Target, a bacterial deoxyribokinase: MAAKILLVGSVMMDLILRCERAPEPSESVLGHDYRNAPGGKGSNAAVAAARTGAQVSAYATIGDDANGEYLLDCWKKEGVDTTFTITKPGANTGFVAITLEDNGQNRLIIFPGANMLTPPDELEKVFENDFDAVLLQFEIPLETNAKAIELANKKGIITVLDAGPAQDYPLEKLPPVTILSPNETETKALVGIYPADHASCREAAQKLMARNGCKFVVLKLGERGSYLYGEGLDVMVPPYKVDAIDPTAAGDAFTGTLAKAFVEMGDLVEAAKYASASGALTCTQLGAQPSLPTAAEIDAFLATQK

Starting design, a 77-residue minibinder: MEISLKELKEKIEEEFKDNESAKKQILSSFDSVFGNAENVSKQEVSYFYEYYMLYIPPDDPELKKFVRELFEKILGE

Predicted starting complex, target first:
Amino acid sequence: MAAKILLVGSVMMDLILRCERAPEPSESVLGHDYRNAPGGKGSNAAVAAARTGAQVSAYATIGDDANGEYLLDCWKKEGVDTTFTITKPGANTGFVAITLEDNGQNRLIIFPGANMLTPPDELEKVFENDFDAVLLQFEIPLETNAKAIELANKKGIITVLDAGPAQDYPLEKLPPVTILSPNETETKALVGIYPADHASCREAAQKLMARNGCKFVVLKLGERGSYLYGEGLDVMVPPYKVDAIDPTAAGDAFTGTLAKAFVEMGDLVEAAKYASASGALTCTQLGAQPSLPTAAEIDAFLATQK
Amino acid sequence: MEISLKELKEKIEEEFKDNESAKKQILSSFDSVFGNAENVSKQEVSYFYEYYMLYIPPDDPELKKFVRELFEKILGE
Repeated sequence: MAAKILLVGSVMMDLILRCERAPEPSESVLGHDYRNAPGGKGSNAAVAAARTGAQVSAYATIGDDANGEYLLDCWKKEGVDTTFTITKPGANTGFVAITLEDNGQNRLIIFPGANMLTPPDELEKVFENDFDAVLLQFEIPLETNAKAIELANKKGIITVLDAGPAQDYPLEKLPPVTILSPNETETKALVGIYPADHASCREAAQKLMARNGCKFVVLKLGERGSYLYGEGLDVMVPPYKVDAIDPTAAGDAFTGTLAKAFVEMGDLVEAAKYASASGALTCTQLGAQPSLPTAAEIDAFLATQK
Repeated sequence: MEISLKELKEKIEEEFKDNESAKKQILSSFDSVFGNAENVSKQEVSYFYEYYMLYIPPDDPELKKFVRELFEKILGE
């Protein structure tokens, strides 16, 4: 049975500007190329899950503009159900301008737009449908996150909160989630600890759990793998070695795949290994959503890692 | 209940008439969130306040308190 996953989260149009280097003040530079691409932590996680075979529905908000229409079409082409996606009249769809320099440095200018207008009001109707898990991030109003978690908890639905972008969000205002999953900088922002080793990972996870009451903490540690804490777990999950060229969306791929894998496997360690493979493969290609692997690609990769 | 975005912006311009830097920052943040909407709900104004205070808080404690009190009044607290 395919996992039924609800995204309650963000969607963005990314404008990606490739150049040798960003201009200095008052300077004009020639670019290499530019393109629009679908993005947003929510959308990236949703598409990652969908490509691994999950049945994904998106509760998100777009503007009534051309960018919104484009993003809606992108989701439909990925098989993401847009029945619950909201169009907010007058609002601009979320947008990110990204400079990508030859030295690998990027710079972002973020316009949250309609994402910050995502209401809690329609979630009760949405949860009349059956879901196995809910994907969440911090790119929509906190009240909407809290409502989604509350409704999910009442029905025993798994909640996976990717705790980014990095800020000190008031975690104690949210109902407890099933899995709270920050990366290193997000962890430092939330609890003041950079998870540099097993002891600091454990301390950080304990503080995160104290703030939210979550069942599990899953720290995303990039090239060091991941750390799992809760329900008797206190383990490092090692990384897969790959020739990384673009880490964009790797954390989102991990979180979306983790939700799907945890629903299907019922074992967080095995789910984290599967999600880690998704994140690793995502790093081997340029871009956010174009780099997200299918289940077949993940399985083939894992077969080479025995 | 919906609120006229134009009227809300005018109230903010008056409250910040003596602090041009803060006025510009708040009004541009409004545009980033609300775009060209004509009306917004009190609920949506509270989401803007959440976004503003989380990501773009005033670094002056007196100004931060002023902003908090202004939005509490706007929201009918």

The site is made mostly of target loops. The binder's second helix and the loop after it lie along the target's G90, G113 and L117, while its third helix runs from K88 and D121, past P141 and E143, to Q167 and Y169. All structures here are modeled, so every effect on binding is a prediction and none is a measurement. The baseline is the best design so far.

## Step 1

Q: What happens with V33->E in the binder's second helix and N36->S in the following loop?

A: The variant is predicted to bind far worse, and no reliable pose emerges. V33 sits loosely by the target's P112, M116 and L117, while N36 makes a backbone hydrogen bond to the target's G90. A charge may be unwelcome beside that nonpolar patch, though either change could be responsible.

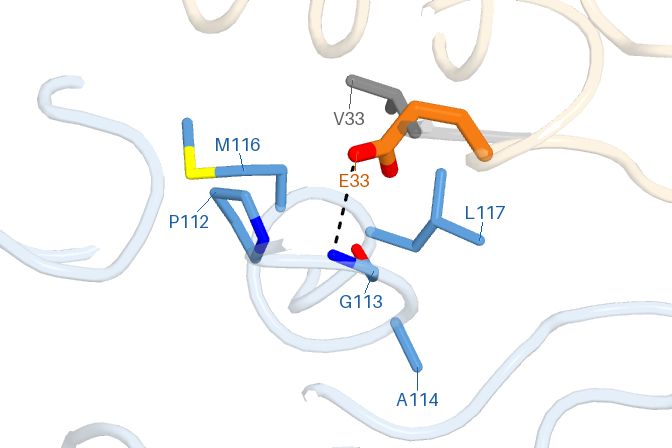
V33->E near the target's P112, M116 and L117, with the old side chain gray, the new one orange and target residues blue. These views use one predicted model apiece and draw its polar contacts as dashes; the text follows the consensus of the predictions, so the two can differ.

## Step 2

Q: How about E44->Q and Y55->R, both in the third helix?

A: Predicted binding is far worse, with the binder's placement uncertain. E44 forms a salt bridge with the target's K88 and rests on L117, and Y55 lies against the target's Q167. Neutral glutamine cannot keep the charge pairing, which may explain part of the loss.

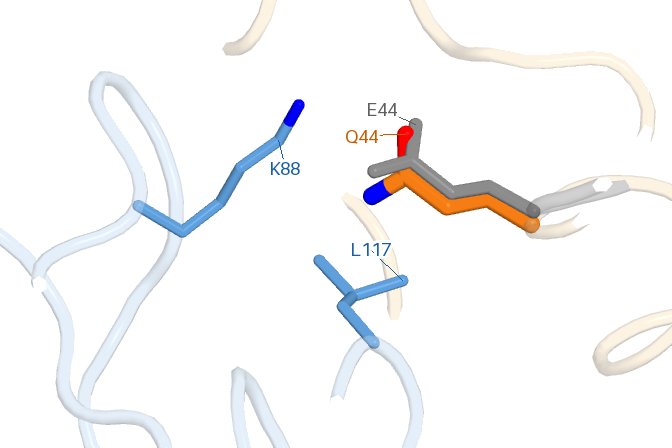
E44->Q laid onto the earlier design's pose, with the target's K88 and L117.

## Step 3

Q: What do E44->A and Y47->F do together?

A: This pair is predicted to bind far worse and finds no convincing pose. Y47 lies on the target's P141 and E143 and hydrogen-bonds to E143. Phenylalanine lacks the hydroxyl for that bond, and alanine cannot pair with the target's K88, so the loss could come from either or both.

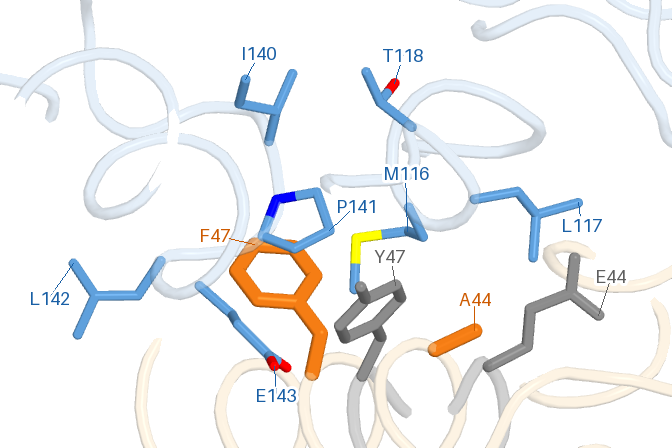
Y47->F and E44->A, with the target's L117, P141 and E143.

## Step 4

Q: What does E50->Y do in the third helix?

A: It is predicted to make binding far worse, leaving no dependable pose. E50 contacts the target's P141 and L142 and hydrogen-bonds to the L142 backbone. A bulky ring may fit poorly where a flexible carboxylate meets the target's main chain.

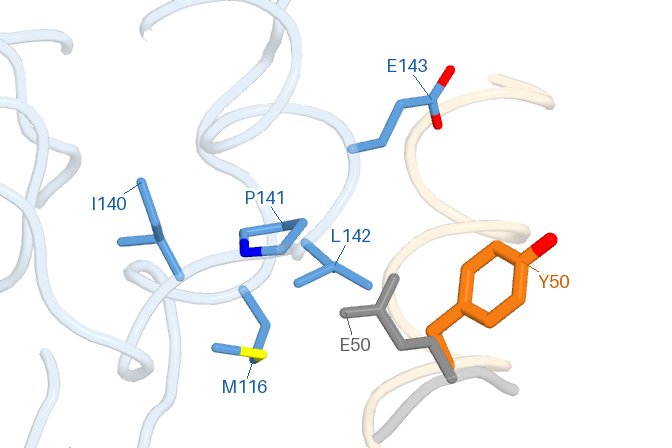
E50->Y beside the target's P141, L142 and E143.

## Step 5

Q: How does the third helix take Q43->R with Y47->W?

A: The design is predicted to bind better and becomes the baseline. Q43's hydrogen bond to the target's D121 becomes a salt bridge from R43. W47 keeps a hydrogen bond to the target's E143 and spreads over L117, T118, P119, P120 and P141, a proline-rich surface that should suit a broad ring. Either change could supply the gain, which comes even though the binder's E50 loses its hold on P141 and L142.

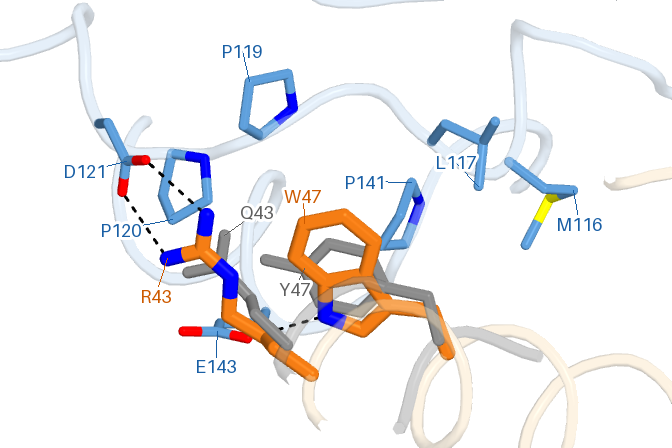
Y47->W and Q43->R among the target's P119, P120, D121, P141 and E143.

## Step 6

Q: What follows from E44->Q with L54->W?

A: The model predicts far worse binding and cannot place the binder with confidence. Glutamine gives up the charge that pairs with the target's K88, while tryptophan may be too large where L54 meets the target's Q167 and Y169. The two effects cannot be separated.

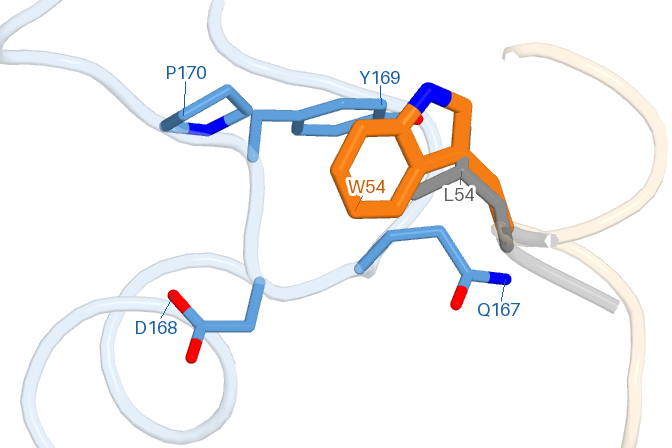
L54->W near the target's Q167, D168 and Y169.

## Step 7

Q: And V33->Y with G35->N, where the second helix ends?

A: Binding is predicted to be far worse, with no trustworthy pose. In this baseline V33 rests on the target's L117, and G35 grazes its G90 and N92. Tyrosine may crowd the interface, or the loop may need glycine's freedom to turn.

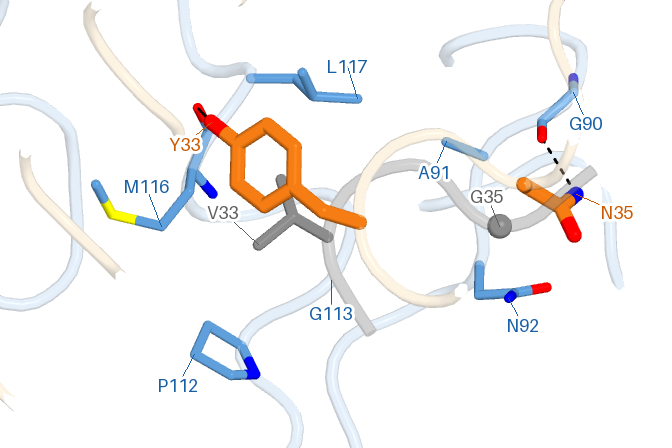
V33->Y and G35->N, with the target's G90, N92 and L117.

## Step 8

Q: What comes of A37->M in the binder's loop?

A: The variant is predicted to bind better, so M37 joins the baseline. Alanine's contact is a backbone hydrogen bond to the target's G90, whereas methionine lies across K88, G90 and A91. Its long, flexible side chain probably covers surface that a methyl group cannot reach.

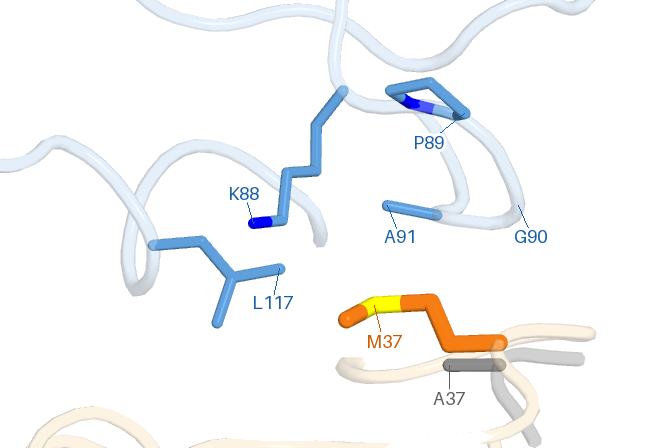
A37->M beside the target's K88, G90 and A91.

## Step 9

Q: How do two lysines, E50->K and L54->K, fare?

A: They are predicted to bind worse. E50 only brushes the target's L142, and K50 finds no lasting partner. L54 contacts the target's Q167 and Y169, with a backbone hydrogen bond to Q167, while K54 keeps only the packing against Q167. Leaving the Y169 ring is a plausible cost, though position 50 may contribute.

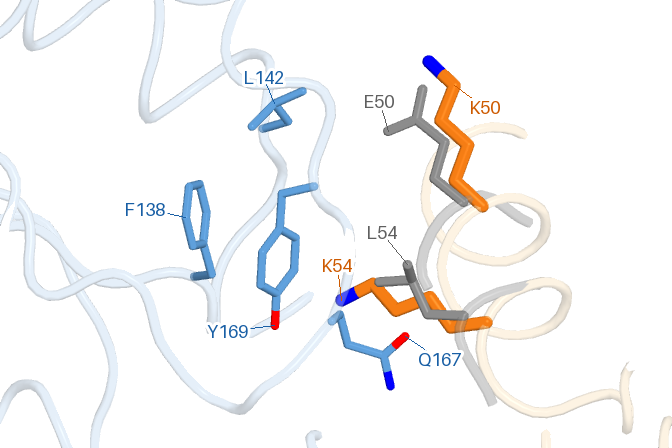
L54->K and E50->K, with the target's L142, Q167 and Y169.

## Step 10

Q: What about F34->N in the second helix with L54->M in the third?

A: Far worse binding is predicted. F34 rests on the target's L117, but N34 merely skims G90 and A91. M54 still contacts the target's Q167 and Y169, without the backbone hydrogen bond. Lost nonpolar contact at 34 is the likelier cause, and new contacts from the binder's R43 to P120 and E143 do not make up the difference.

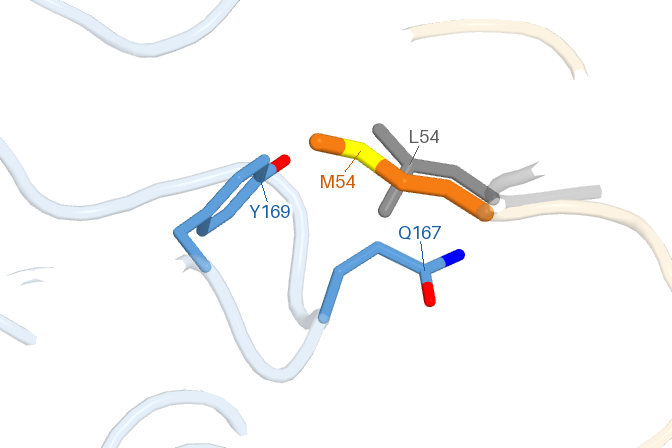
L54->M next to the target's Q167 and Y169.

## Step 11

Q: What if M37->W comes with W47->F?

A: The pair is predicted to bind far worse, and the pose becomes unreliable. A rigid tryptophan may not follow the target's K88 to A91 loop as methionine does. Phenylalanine offers the target's prolines a smaller ring and has no hydrogen-bond donor for E143. Either could be to blame.

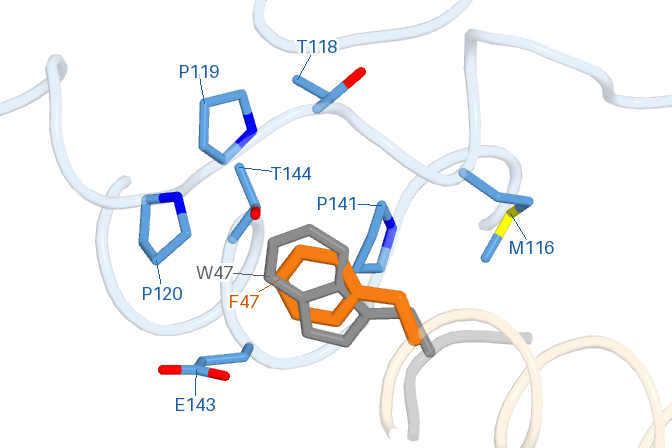
W47->F by the target's P119, P120, P141 and E143.

## Step 12

Q: What does W47->N do alone?

A: It is predicted to bind worse. N47 still touches the target's P141 and hydrogen-bonds to E143, but no longer covers L117 through P120. The binder's R43 gains contact with P120 and a salt bridge to E143, while its L54 loses packing on Q167. Since the hydrogen bond survives, tryptophan's breadth appears to matter in its own right.

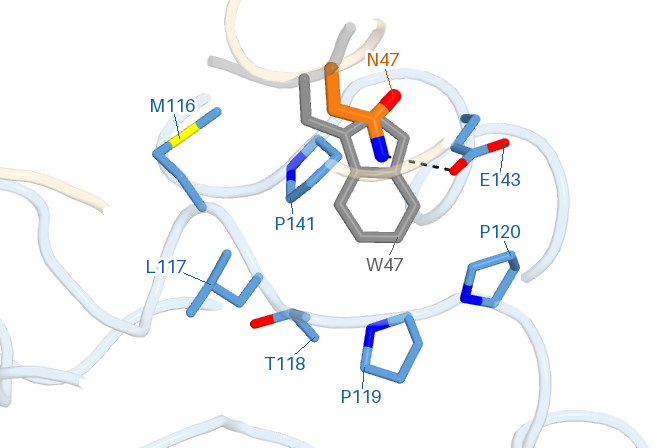
W47->N with the target's L117, P119, P120, P141 and E143.

## Step 13

Q: Where do S28->G in the second helix and Y55->Q in the third lead?

A: To a design predicted to bind better, and both changes enter the baseline. Position 28 has no persistent target contact before or after. Y55 grazes the target's P165 and Q167, and Q55 grazes only Q167. Elsewhere, the binder's S32 and M37 gain backbone hydrogen bonds to the target's G113 and G90, while its D31 loses one to N92 and L54 loses packing on Q167. The binder may settle differently, but the changed residues' own contacts do not explain the gain.

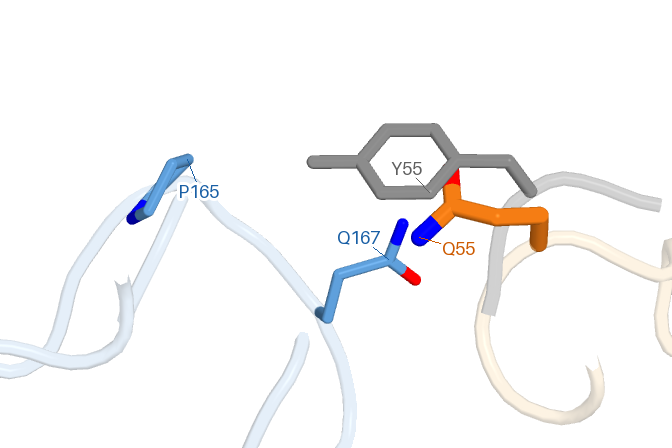
Y55->Q near the target's P165 and Q167.

## Step 14

Q: How does E50->Y fare on this baseline?

A: The prediction is worse binding. E50 has only a faint contact with the target's L142, and Y50 has no steady one. So small a difference explains little, but tyrosine has now lowered predicted binding on two different baselines.

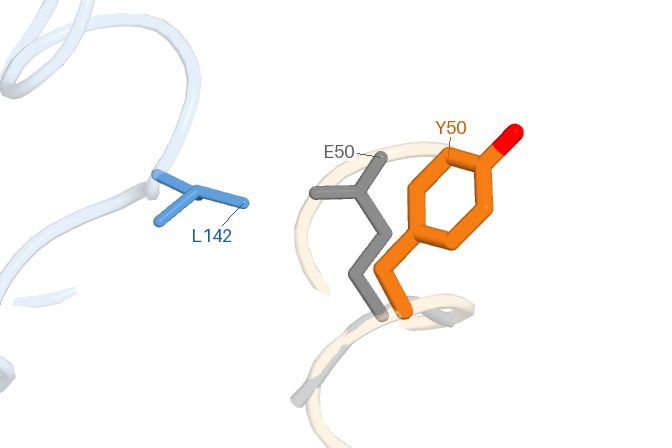
E50->Y near the target's L142.

## Step 15

Q: What is the effect of S32->K in the second helix with N36->G?

A: Predicted binding becomes far worse. K32 lies against the target's F111 but loses S32's backbone hydrogen bond to G113. G36 keeps the backbone bond to the target's G90, and the binder's L54 regains Q167. The long lysine may push the backbones apart, although glycine could also loosen the loop.

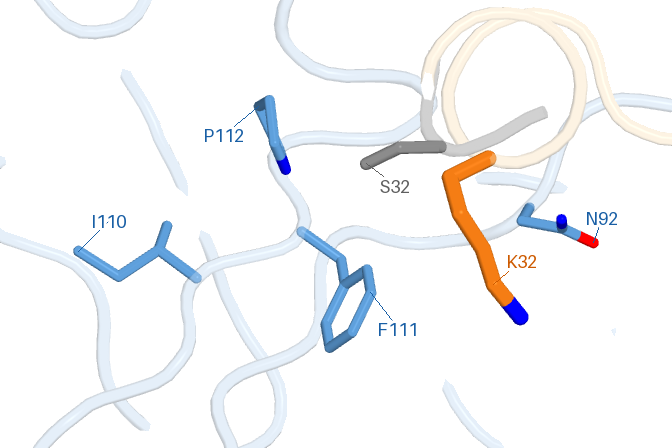
S32->K beside the target's N92, F111 and P112.

## Step 16

Q: What about S32->A with Y51->F?

A: The variant is predicted to bind about as well, and the baseline stays. A32 keeps the backbone bond to the target's G113 and adds contact with F111. F51 rests on the target's P112 and M116 just as Y51 does. Both hydroxyls seem dispensable, unless opposite effects cancel.

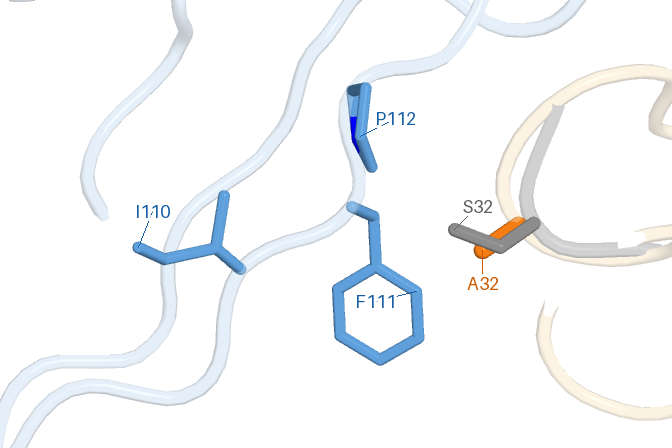
S32->A beside the target's I110, F111 and P112.

## Step 17

Q: What does L54->K do by itself?

A: The design is predicted to bind worse. L54 sits against the target's Y169, whereas K54 only brushes Q167 and D168, although the binder's R43 gains contact with E143. As in step 9, lysine leaves the aromatic ring, suggesting that this spot prefers a nonpolar partner.

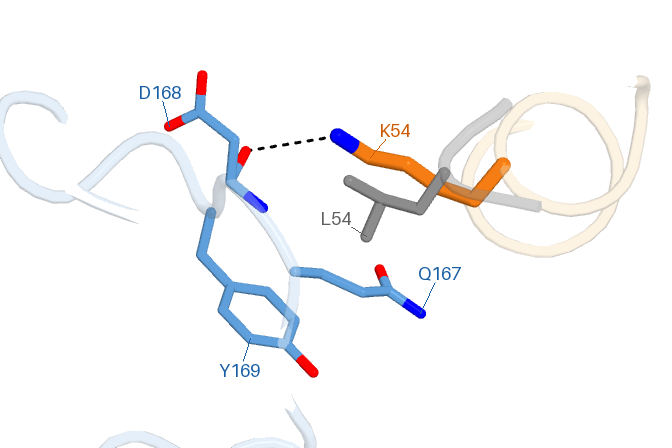
L54->K near the target's Q167, D168 and Y169.

## What this target wants

The best design comes from step 13 and carries S28->G, A37->M, Q43->R, Y47->W and Y55->Q. It has a confidently modeled interface and is predicted to bind far better than the start.

Its sequence: MEISLKELKEKIEEEFKDNESAKKQILGSFDSVFGNMENVSKREVSWFYEYYMLQIPPDDPELKKFVRELFEKILGE

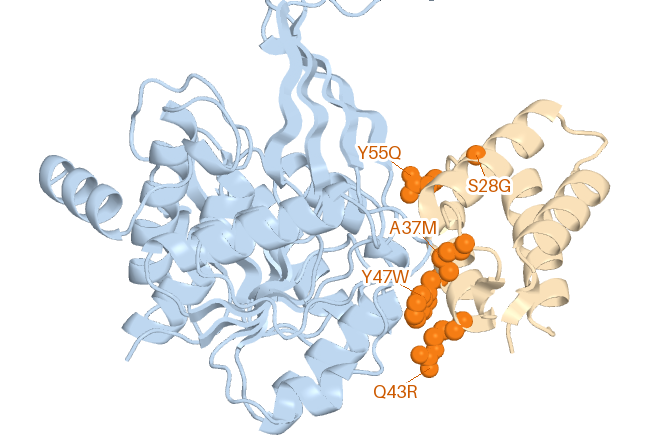
The whole final complex, with the target pale blue, the binder pale orange and side chains that differ from the start as orange spheres.

The predictions favor nonpolar cover for the target's L117 and the nearby loops. Single changes give the clearest support for methionine at binder position 37, along K88 to A91, tryptophan at 47, over the prolines and bonded to E143, and leucine at 54, against Y169. F34 on L117 and an aromatic ring at 51 on P112 and M116 complete the packing.

The favored designs also pair the binder's R43 with the target's D121 and its E44 with K88, though neither is tested alone. Backbone bonds run from binder position 32 to G113 and from 36 and 37 to G90, and a small residue, serine or alanine, seems to suit 32.

The predictions argue against asparagine at 47, tyrosine at 50 and lysine at 54. With less certainty, because each comes with a second change, they also discourage removing the charge at 44, phenylalanine at 47, lysine at 32, a charged or bulky residue at 33 and a small polar one at 34.